Target, a bacterial acylphosphatase: MTVERRRIIVSGRVQGVGFRWFVRDVADELGLAGWVRNLPDGRTVEVLAEGPAAQLERLMEAVRRGPPGSYVAGCTETADPGSEPLSGFEITR

Starting antibody Fv: VH: QVQLVQSGAEVKKPGSSVKVSCKASGGLSRSQSTSWVRQAPGQGLEWMGGIMLLLKFTNYAQKFQGRVTITADESTSTAYMELSSLRSEDTAVYYCARRDRFLPGPQVLSVWGQGTMVTVSS VL: QSVLTQPPSVSGAPGQRVTISCTGGNSNIGDSNSVHWYQQLPGAAPKLLIYGNNKRPSGVPDRFSGSQSGTSASLAITGLQADDEADYYCQSYDLILFQKFFGGGTQLTVL

The two are predicted to dock like this:
Amino acid sequence: MTVERRRIIVSGRVQGVGFRWFVRDVADELGLAGWVRNLPDGRTVEVLAEGPAAQLERLMEAVRRGPPGSYVAGCTETADPGSEPLSGFEITR
Amino acid sequence: QVQLVQSGAEVKKPGSSVKVSCKASGGLSRSQSTSWVRQAPGQGLEWMGGIMLLLKFTNYAQKFQGRVTITADESTSTAYMELSSLRSEDTAVYYCARRDRFLPGPQVLSVWGQGTMVTVSS
Amino acid sequence: QSVLTQPPSVSGAPGQRVTISCTGGNSNIGDSNSVHWYQQLPGAAPKLLIYGNNKRPSGVPDRFSGSQSGTSASLAITGLQADDEADYYCQSYDLILFQKFFGGGTQLTVL
Repeated sequence: MTVERRRIIVSGRVQGVGFRWFVRDVADELGLAGWVRNLPDGRTVEVLAEGPAAQLERLMEAVRRGPPGSYVAGCTETADPGSEPLSGFEITR
Repeated sequence: QVQLVQSGAEVKKPGSSVKVSCKASGGLSRSQSTSWVRQAPGQGLEWMGGIMLLLKFTNYAQKFQGRVTITADESTSTAYMELSSLRSEDTAVYYCARRDRFLPGPQVLSVWGQGTMVTVSS
Repeated sequence: QSVLTQPPSVSGAPGQRVTISCTGGNSNIGDSNSVHWYQQLPGAAPKLLIYGNNKRPSGVPDRFSGSQSGTSASLAITGLQADDEADYYCQSYDLILFQKFFGGGTQLTVL
């Protein structure tokens, strides 16, 4: 299967609501590598995810909904040809 | 720390159905999956299917498609597996199992229930 | 879909090293997918022993180790002890279809 990398920018009430743990748990179940972090603006979460396109689409569906207590105002994705090695899925900040 | 506690042993007649419950301490997470695995006497482990609550996604092994239904009740932190049209070869111990969120990696079954013996006999 | 093949039984004397093979993981999983290992003591539920090919959960002694090469995986047990007598299962998966597959199991006897 073809492996892709995607960078996902999630905006809204998505910090301080368990969003990063939610993303990490979903990514682990989907077998995705990458990371998730809060951005300094207090309202944005950034995700880098790598895996098959079908699994990345499932991650996007989950991210658009978010965990209880969150509100996703926007969710955009771009391809990311980044070269850093990825293993497992981590919360980096 | 998640513990899985299953419902008690059952004796069923051929053609009937059985529904086994699996209650998780600490609640069922939307991001966590519950798998069902059975083991006939003297036989190996056989994956039957699983549910991922967050994605509202349920999947079954082809062998059980059409006879097995896996559901969850988030208010009681309980997953269920129902197997219909029981036959004698469905006599087995039925386990629920799921991922521990602190053991990364895809599709690992790190926490297991104690098992539920289902005996199908006339 | 995939068949994971394990030897039906292996044996060893106390203190020896034994290995248990797991071959297959073909279909959608290829040789890039991880293999997990479970120990099942008599009358007990399975217990995770090795995950991600070679990682040990807390509480599993370092005399248990795993490896993977190509479409084969191996569980090694060194310093064999009587209470290692158990059934051992390998498990892999298909991430697109969300299928899990167990090997047929290997009965380990300590002589």

The site centres on two helical stretches of the target. One runs from Trp21 to Leu30 and mixes hydrophobic residues with acidic Asp25, Asp28 and Glu29; the other runs from Gln55 to Arg65. Nearby loops contribute the N-terminus, Gly31 and Pro52.

Binder residues are labelled heavy or light and numbered sequentially along each chain. Each variant is built on, and compared with, the template, meaning the best design so far. All structures and outcomes here are computed rather than measured, and real binding may differ.

## Heavy 55 and 101, light 95

Do heavy Leu55Gly, heavy Arg101Pro and light Leu95Phe improve binding to the target? No, they make predicted binding far worse.

In the template, both leucines rest against target Leu30, while heavy Arg101 touches target Trp21 and hydrogen-bonds through its backbone to Arg24. The variant cannot be placed reliably, so its contacts are unknown. Glycine removes a side chain and proline constrains the backbone, but no single substitution can be blamed.

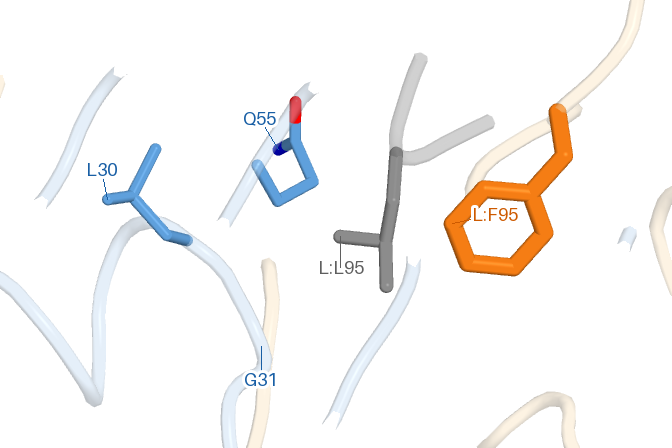
Light Leu95Phe laid onto the template's pose near target Leu30, Gly31 and Gln55, with the old side chain gray, the new one orange and target residues blue. Dashes in these pictures mark polar contacts in a single prediction; a bond that most other predictions lack is treated as absent in the text.

## Heavy 57

If we make heavy Phe57Tyr, do we lose affinity? Yes, predicted affinity falls.

Either ring in this CDR-H2 position lies against target Arg58. Elsewhere, heavy CDR-H3 gains hydrogen bonds to target Asp28, but contacts with target Trp21, Val26 and Gln55 are lost. The added hydroxyl may disturb how the neighbouring loops sit.

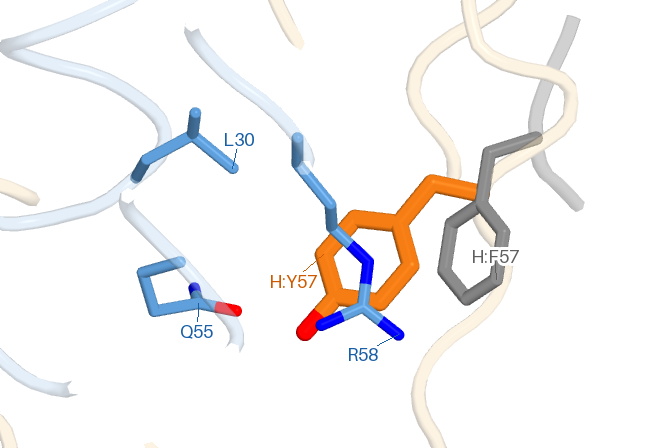
Heavy Phe57Tyr beside target Leu30, Gln55 and Arg58.

## Heavy 54 and 57, light 95

Is binding gained or reduced with heavy Leu54Ile, heavy Phe57Tyr and light Leu95Phe? Reduced, in the prediction.

Heavy Ile54 keeps target Phe22 and Arg65 but loses Val26, and heavy Tyr57 stays on target Arg58. Light Phe95 leaves target Leu30, Gly31 and Gln55 for Met1 and Pro52, and light Phe98 also loses target Leu30. Poorer coverage of the hydrophobic helix face may explain the drop.

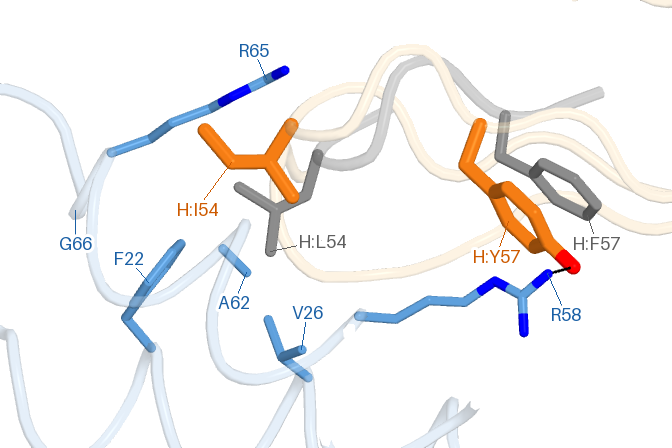
Heavy Leu54Ile and Phe57Tyr with target Phe22, Val26, Arg58 and Arg65.

## Heavy 33, 54 and 105

Would you keep the variant with heavy Ser33Arg, Leu54Trp and Gly105His, or drop it? Drop it; modelled binding suffers badly.

In the template, heavy Ser33 and Gly105 only graze target Glu29 and Asp28, respectively, while heavy Leu54 fits against target Phe22 and Val26. Every replacement is larger, so crowding is plausible, but the variant has no dependable pose in which to check.

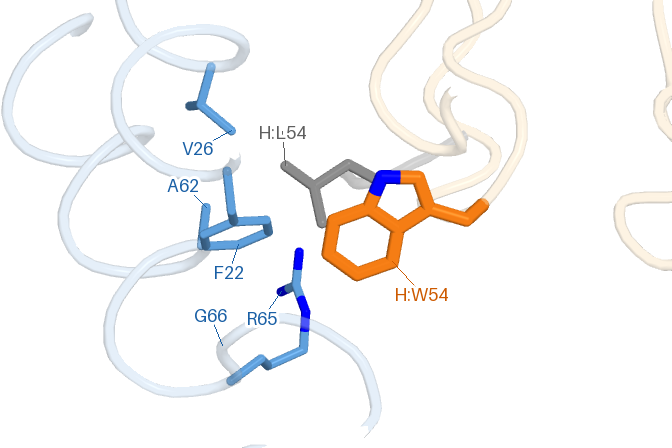
Heavy Leu54Trp laid onto the template's pose near target Phe22, Val26, Ala62 and Arg65.

## Heavy 106

In which direction does heavy Pro106His push binding? Downward, as computed.

The proline sits against target Gly31, whereas histidine only brushes target Asp28. The binder shifts, and despite some new contacts, heavy Arg101 loses target Trp21 and Arg24. Proline's rigid ring probably helps shape CDR-H3 for this surface.

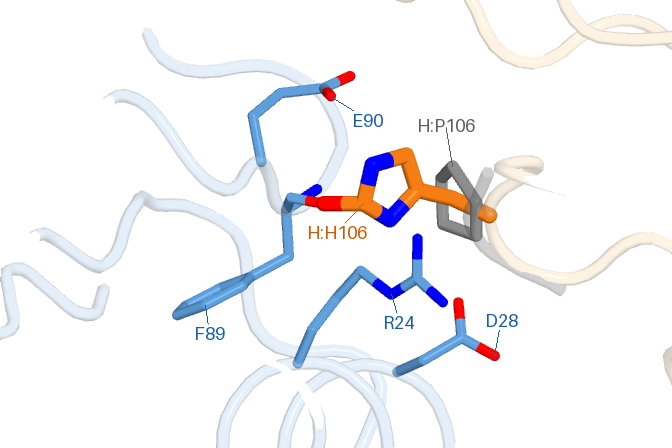
Heavy Pro106His, with the template laid onto the new pose, near target Arg24, Asp28 and Phe89.

## Heavy 57 and 102, light 95

Are heavy Phe57Glu, heavy Phe102Ser and light Leu95Thr likely to harm binding? Yes, the set is predicted to be harmful.

Heavy Glu57 forms a salt bridge with target Arg58 but also approaches the like-charged target Glu61. Heavy Ser102 gives up the ring's contact with target Trp21, and light Thr95 leaves target Leu30 and Gly31. The new charge pair apparently cannot repay the lost hydrophobic packing.

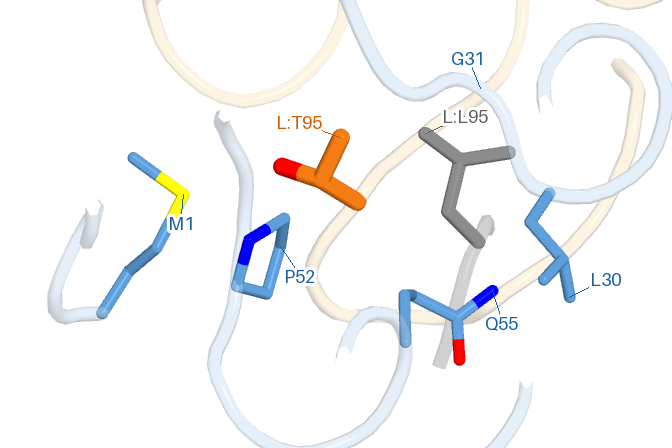
Light Leu95Thr among target Met1, Leu30, Gly31 and Pro52.

## Light 95, 96 and 98

Do light Leu95Tyr, Ile96Gln and Phe98Leu improve binding? No, they are expected to make it worse.

Light Tyr95 moves to target Val3 and Pro52. Light Gln96 hardly reaches target Met1, where isoleucine covers Met1 and Pro52, and light Leu98 trades target Leu30 and Arg58 for Gln55. Withdrawing these CDR-L3 residues from target Leu30 may be part of the cost.

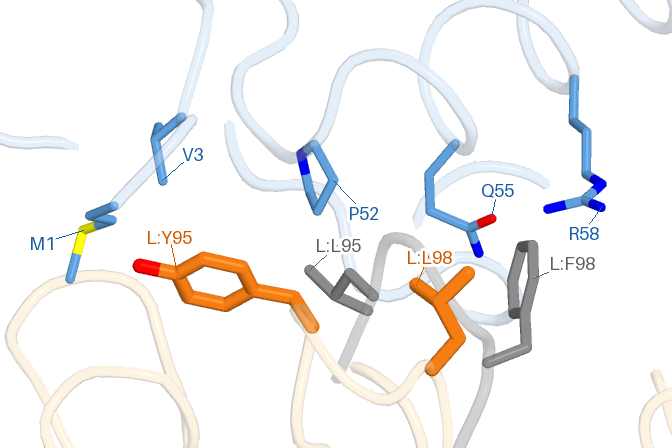
Light Leu95Tyr and Phe98Leu, with the template laid onto the new pose, near target Val3, Pro52, Gln55 and Arg58.

## Heavy 99, light 95 and 96

If we make heavy Arg99Lys, light Leu95Val and light Ile96Phe, do we lose affinity? No, we gain predicted affinity, and this variant becomes the template.

Heavy Arg99 pairs with target Asp28 and Glu29 but lies near positive Arg24. Lysine pairs with target Asp25 and Asp28 without that close like charge. Light Val95 settles on target Gly31 and Pro52, while the broader light Phe96 adds target Thr2 and Val3 to Met1 and Pro52. Charge matching and fuller packing may both help, though their shares cannot be separated.

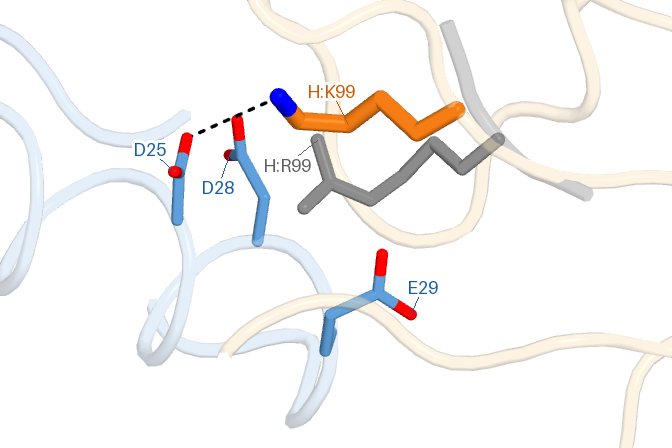
Heavy Arg99Lys facing target Asp25, Asp28 and Glu29.

## Heavy 105, 106 and 107

Is binding gained or reduced with heavy Gly105Arg, Pro106Thr and Gln107Lys? Greatly reduced, according to the model.

In the template, heavy Gly105 and Gln107 hydrogen-bond to target Asp28 through their backbones, and heavy Pro106 lies on target Gly31 and Gly88. In the variant, heavy Arg105 reaches target Arg24, Phe89 and Glu90. Heavy Thr106 and Lys107 still meet target Asp28, but heavy Lys99 loses its salt bridge there. Loop geometry seems to matter more than extra positive charge.

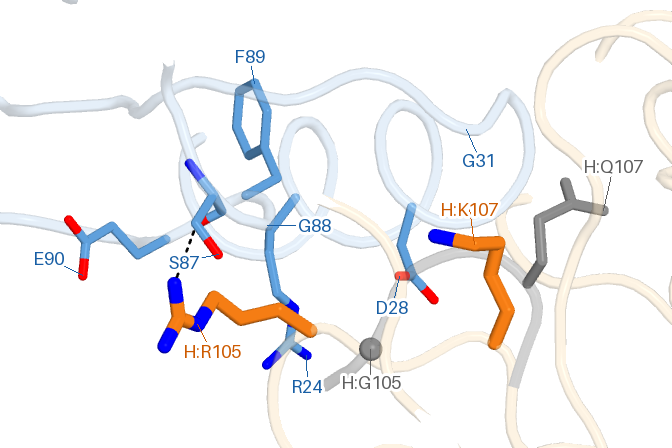
Heavy Gly105Arg and Gln107Lys with target Arg24, Asp28, Phe89 and Glu90.

## Heavy 57, 99 and 107

Would you keep or drop the variant with heavy Phe57Leu, Lys99Arg and Gln107Gly? Either way; predicted binding hardly shifts, so the template stays.

Heavy Leu57 preserves the contact with target Arg58. Heavy Arg99 bridges to target Asp28 but again nears Arg24, and heavy Gly107 loses its hold on the target. New contacts from light Tyr93 to target Leu30 and Gly31 may compensate.

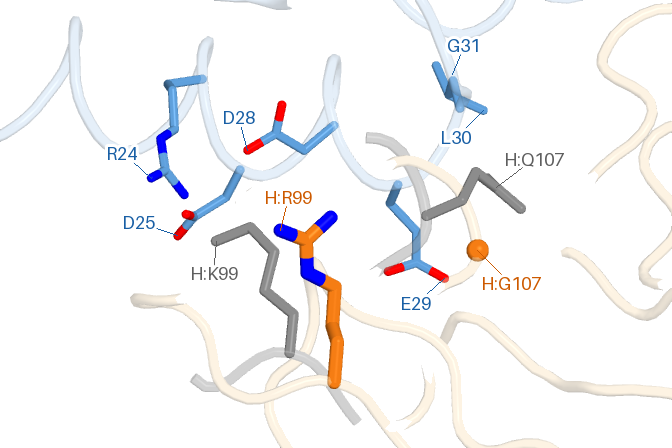
Heavy Lys99Arg and Gln107Gly near target Arg24, Asp25, Asp28 and Glu29.

## Heavy 32, 99 and 104

In which direction do heavy Gln32Leu, Lys99Arg and Pro104Leu push binding? Downward, in the model.

Heavy Leu32 loses glutamine's contact with target Asp25. Heavy Arg99 bridges to target Asp25, Asp28 and Glu29, and heavy Leu104 touches target Arg24 as proline does. The lost packing or a looser CDR-H3 could outweigh the added charge pairing.

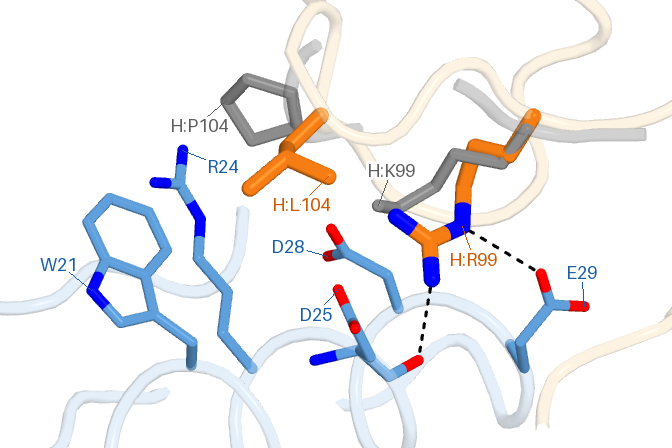
Heavy Lys99Arg and Pro104Leu beside target Arg24, Asp25, Asp28 and Glu29.

## Heavy 52

Is heavy Met52Leu likely to be harmful to binding? No, it is predicted to be about neutral, and the template keeps methionine.

Methionine touches target Val26, while leucine touches target Glu29 instead. These similarly sized side chains appear to trade comparable contacts.

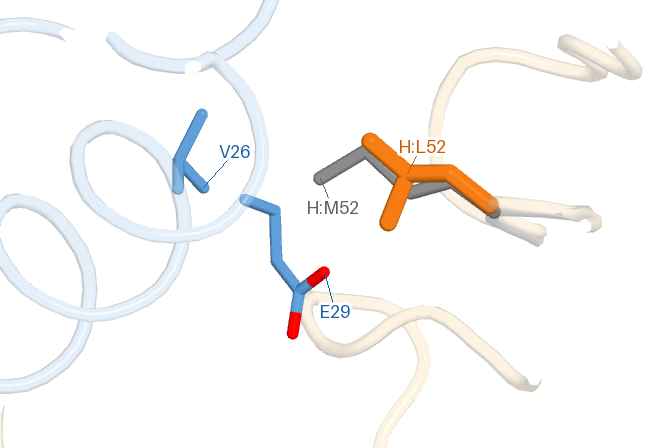
Heavy Met52Leu with target Val26 and Glu29.

## Heavy 31

Does heavy Ser31Thr improve binding to the target? No, the computed effect is roughly neutral, so serine stays.

Both residues touch target Phe22 and hydrogen-bond to Asp25. Threonine, with its extra methyl group, also reaches target Val26, but heavy Gln32 slips off target Asp25, perhaps cancelling the gain.

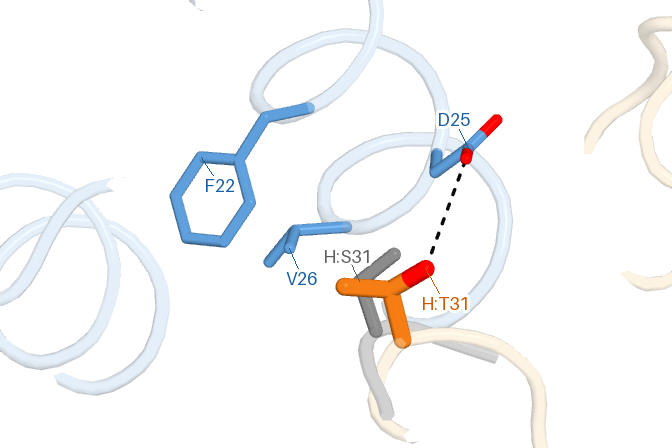
Heavy Ser31Thr beside target Phe22, Asp25 and Val26.

## Heavy 32

If we make heavy Gln32Ile, do we lose affinity? No, modelled affinity rises, and the substitution joins the template.

Isoleucine lies against target Asp25, as glutamine does. The gains are nearby: heavy Lys99 now also presses on target Asp25, and heavy Gln107 adds a hydrogen bond to the backbone of target Asp28. Isoleucine branches close to its backbone and may steady the adjacent loops. Leucine here, tried alongside other substitutions, loses contact, so shape may matter beyond hydrophobicity.

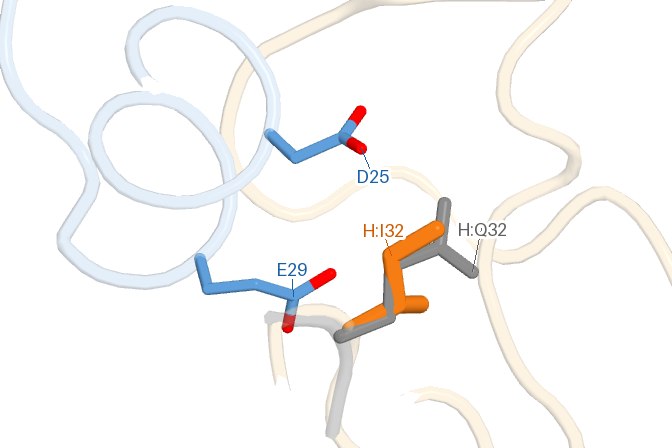
Heavy Gln32Ile near target Asp25 and Glu29.

## Light 98

Is binding gained or reduced with light Phe98Asp? Sharply reduced, in the prediction.

The ring rests on target Leu30 and Gln55. Aspartate exchanges this for a salt bridge with target Arg58, and heavy Ser31, Ile32 and Lys99 lose packing across the site. A charge pair is apparently a poor replacement for covering this hydrophobic patch.

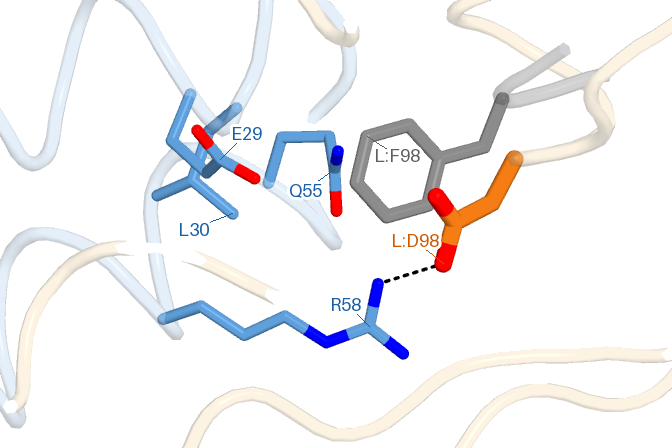
Light Phe98Asp with target Leu30, Gln55 and Arg58.

## The resulting design

The best design carries heavy Gln32Ile and Arg99Lys with light Leu95Val and Ile96Phe, and is predicted to bind far better than the start, with a confidently modelled interface.

Its sequence: VH: QVQLVQSGAEVKKPGSSVKVSCKASGGLSRSISTSWVRQAPGQGLEWMGGIMLLLKFTNYAQKFQGRVTITADESTSTAYMELSSLRSEDTAVYYCARKDRFLPGPQVLSVWGQGTMVTVSS VL: QSVLTQPPSVSGAPGQRVTISCTGGNSNIGDSNSVHWYQQLPGAAPKLLIYGNNKRPSGVPDRFSGSQSGTSASLAITGLQADDEADYYCQSYDVFLFQKFFGGGTQLTVL

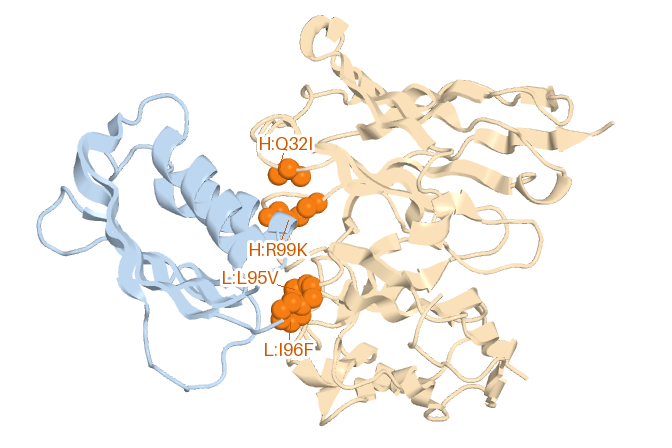
The final complex, with the target pale blue, the binder pale orange and side chains that differ from the start as orange spheres.

## What this target wants

At target Asp25, Asp28 and Glu29, the predictions favor well-placed charge and backbone hydrogen bonds. Heavy Lys99 and Arg101 supply the salt bridges, although lysine's advantage over arginine at heavy 99 is never isolated. Heavy Gly105, Pro106 and Gln107 fit around target Asp28 and Gly31, and isoleucine is favored at heavy 32.

Around these acids, the predictions favor hydrophobic packing. Heavy Met52, Leu54 and Leu55 cover target Phe22, Val26 and Ala62. Compact light Val95 and aromatic light Phe96 meet target Pro52 and its surroundings, and light Phe98 covers target Leu30. Heavy 31 and 52 tolerate the conservative substitutions tried.

The predictions argue against tyrosine at heavy 57, replacing heavy Pro106, loading the CDR-H3 tip with large side chains, and giving up hydrophobic packing for a salt bridge to target Arg58.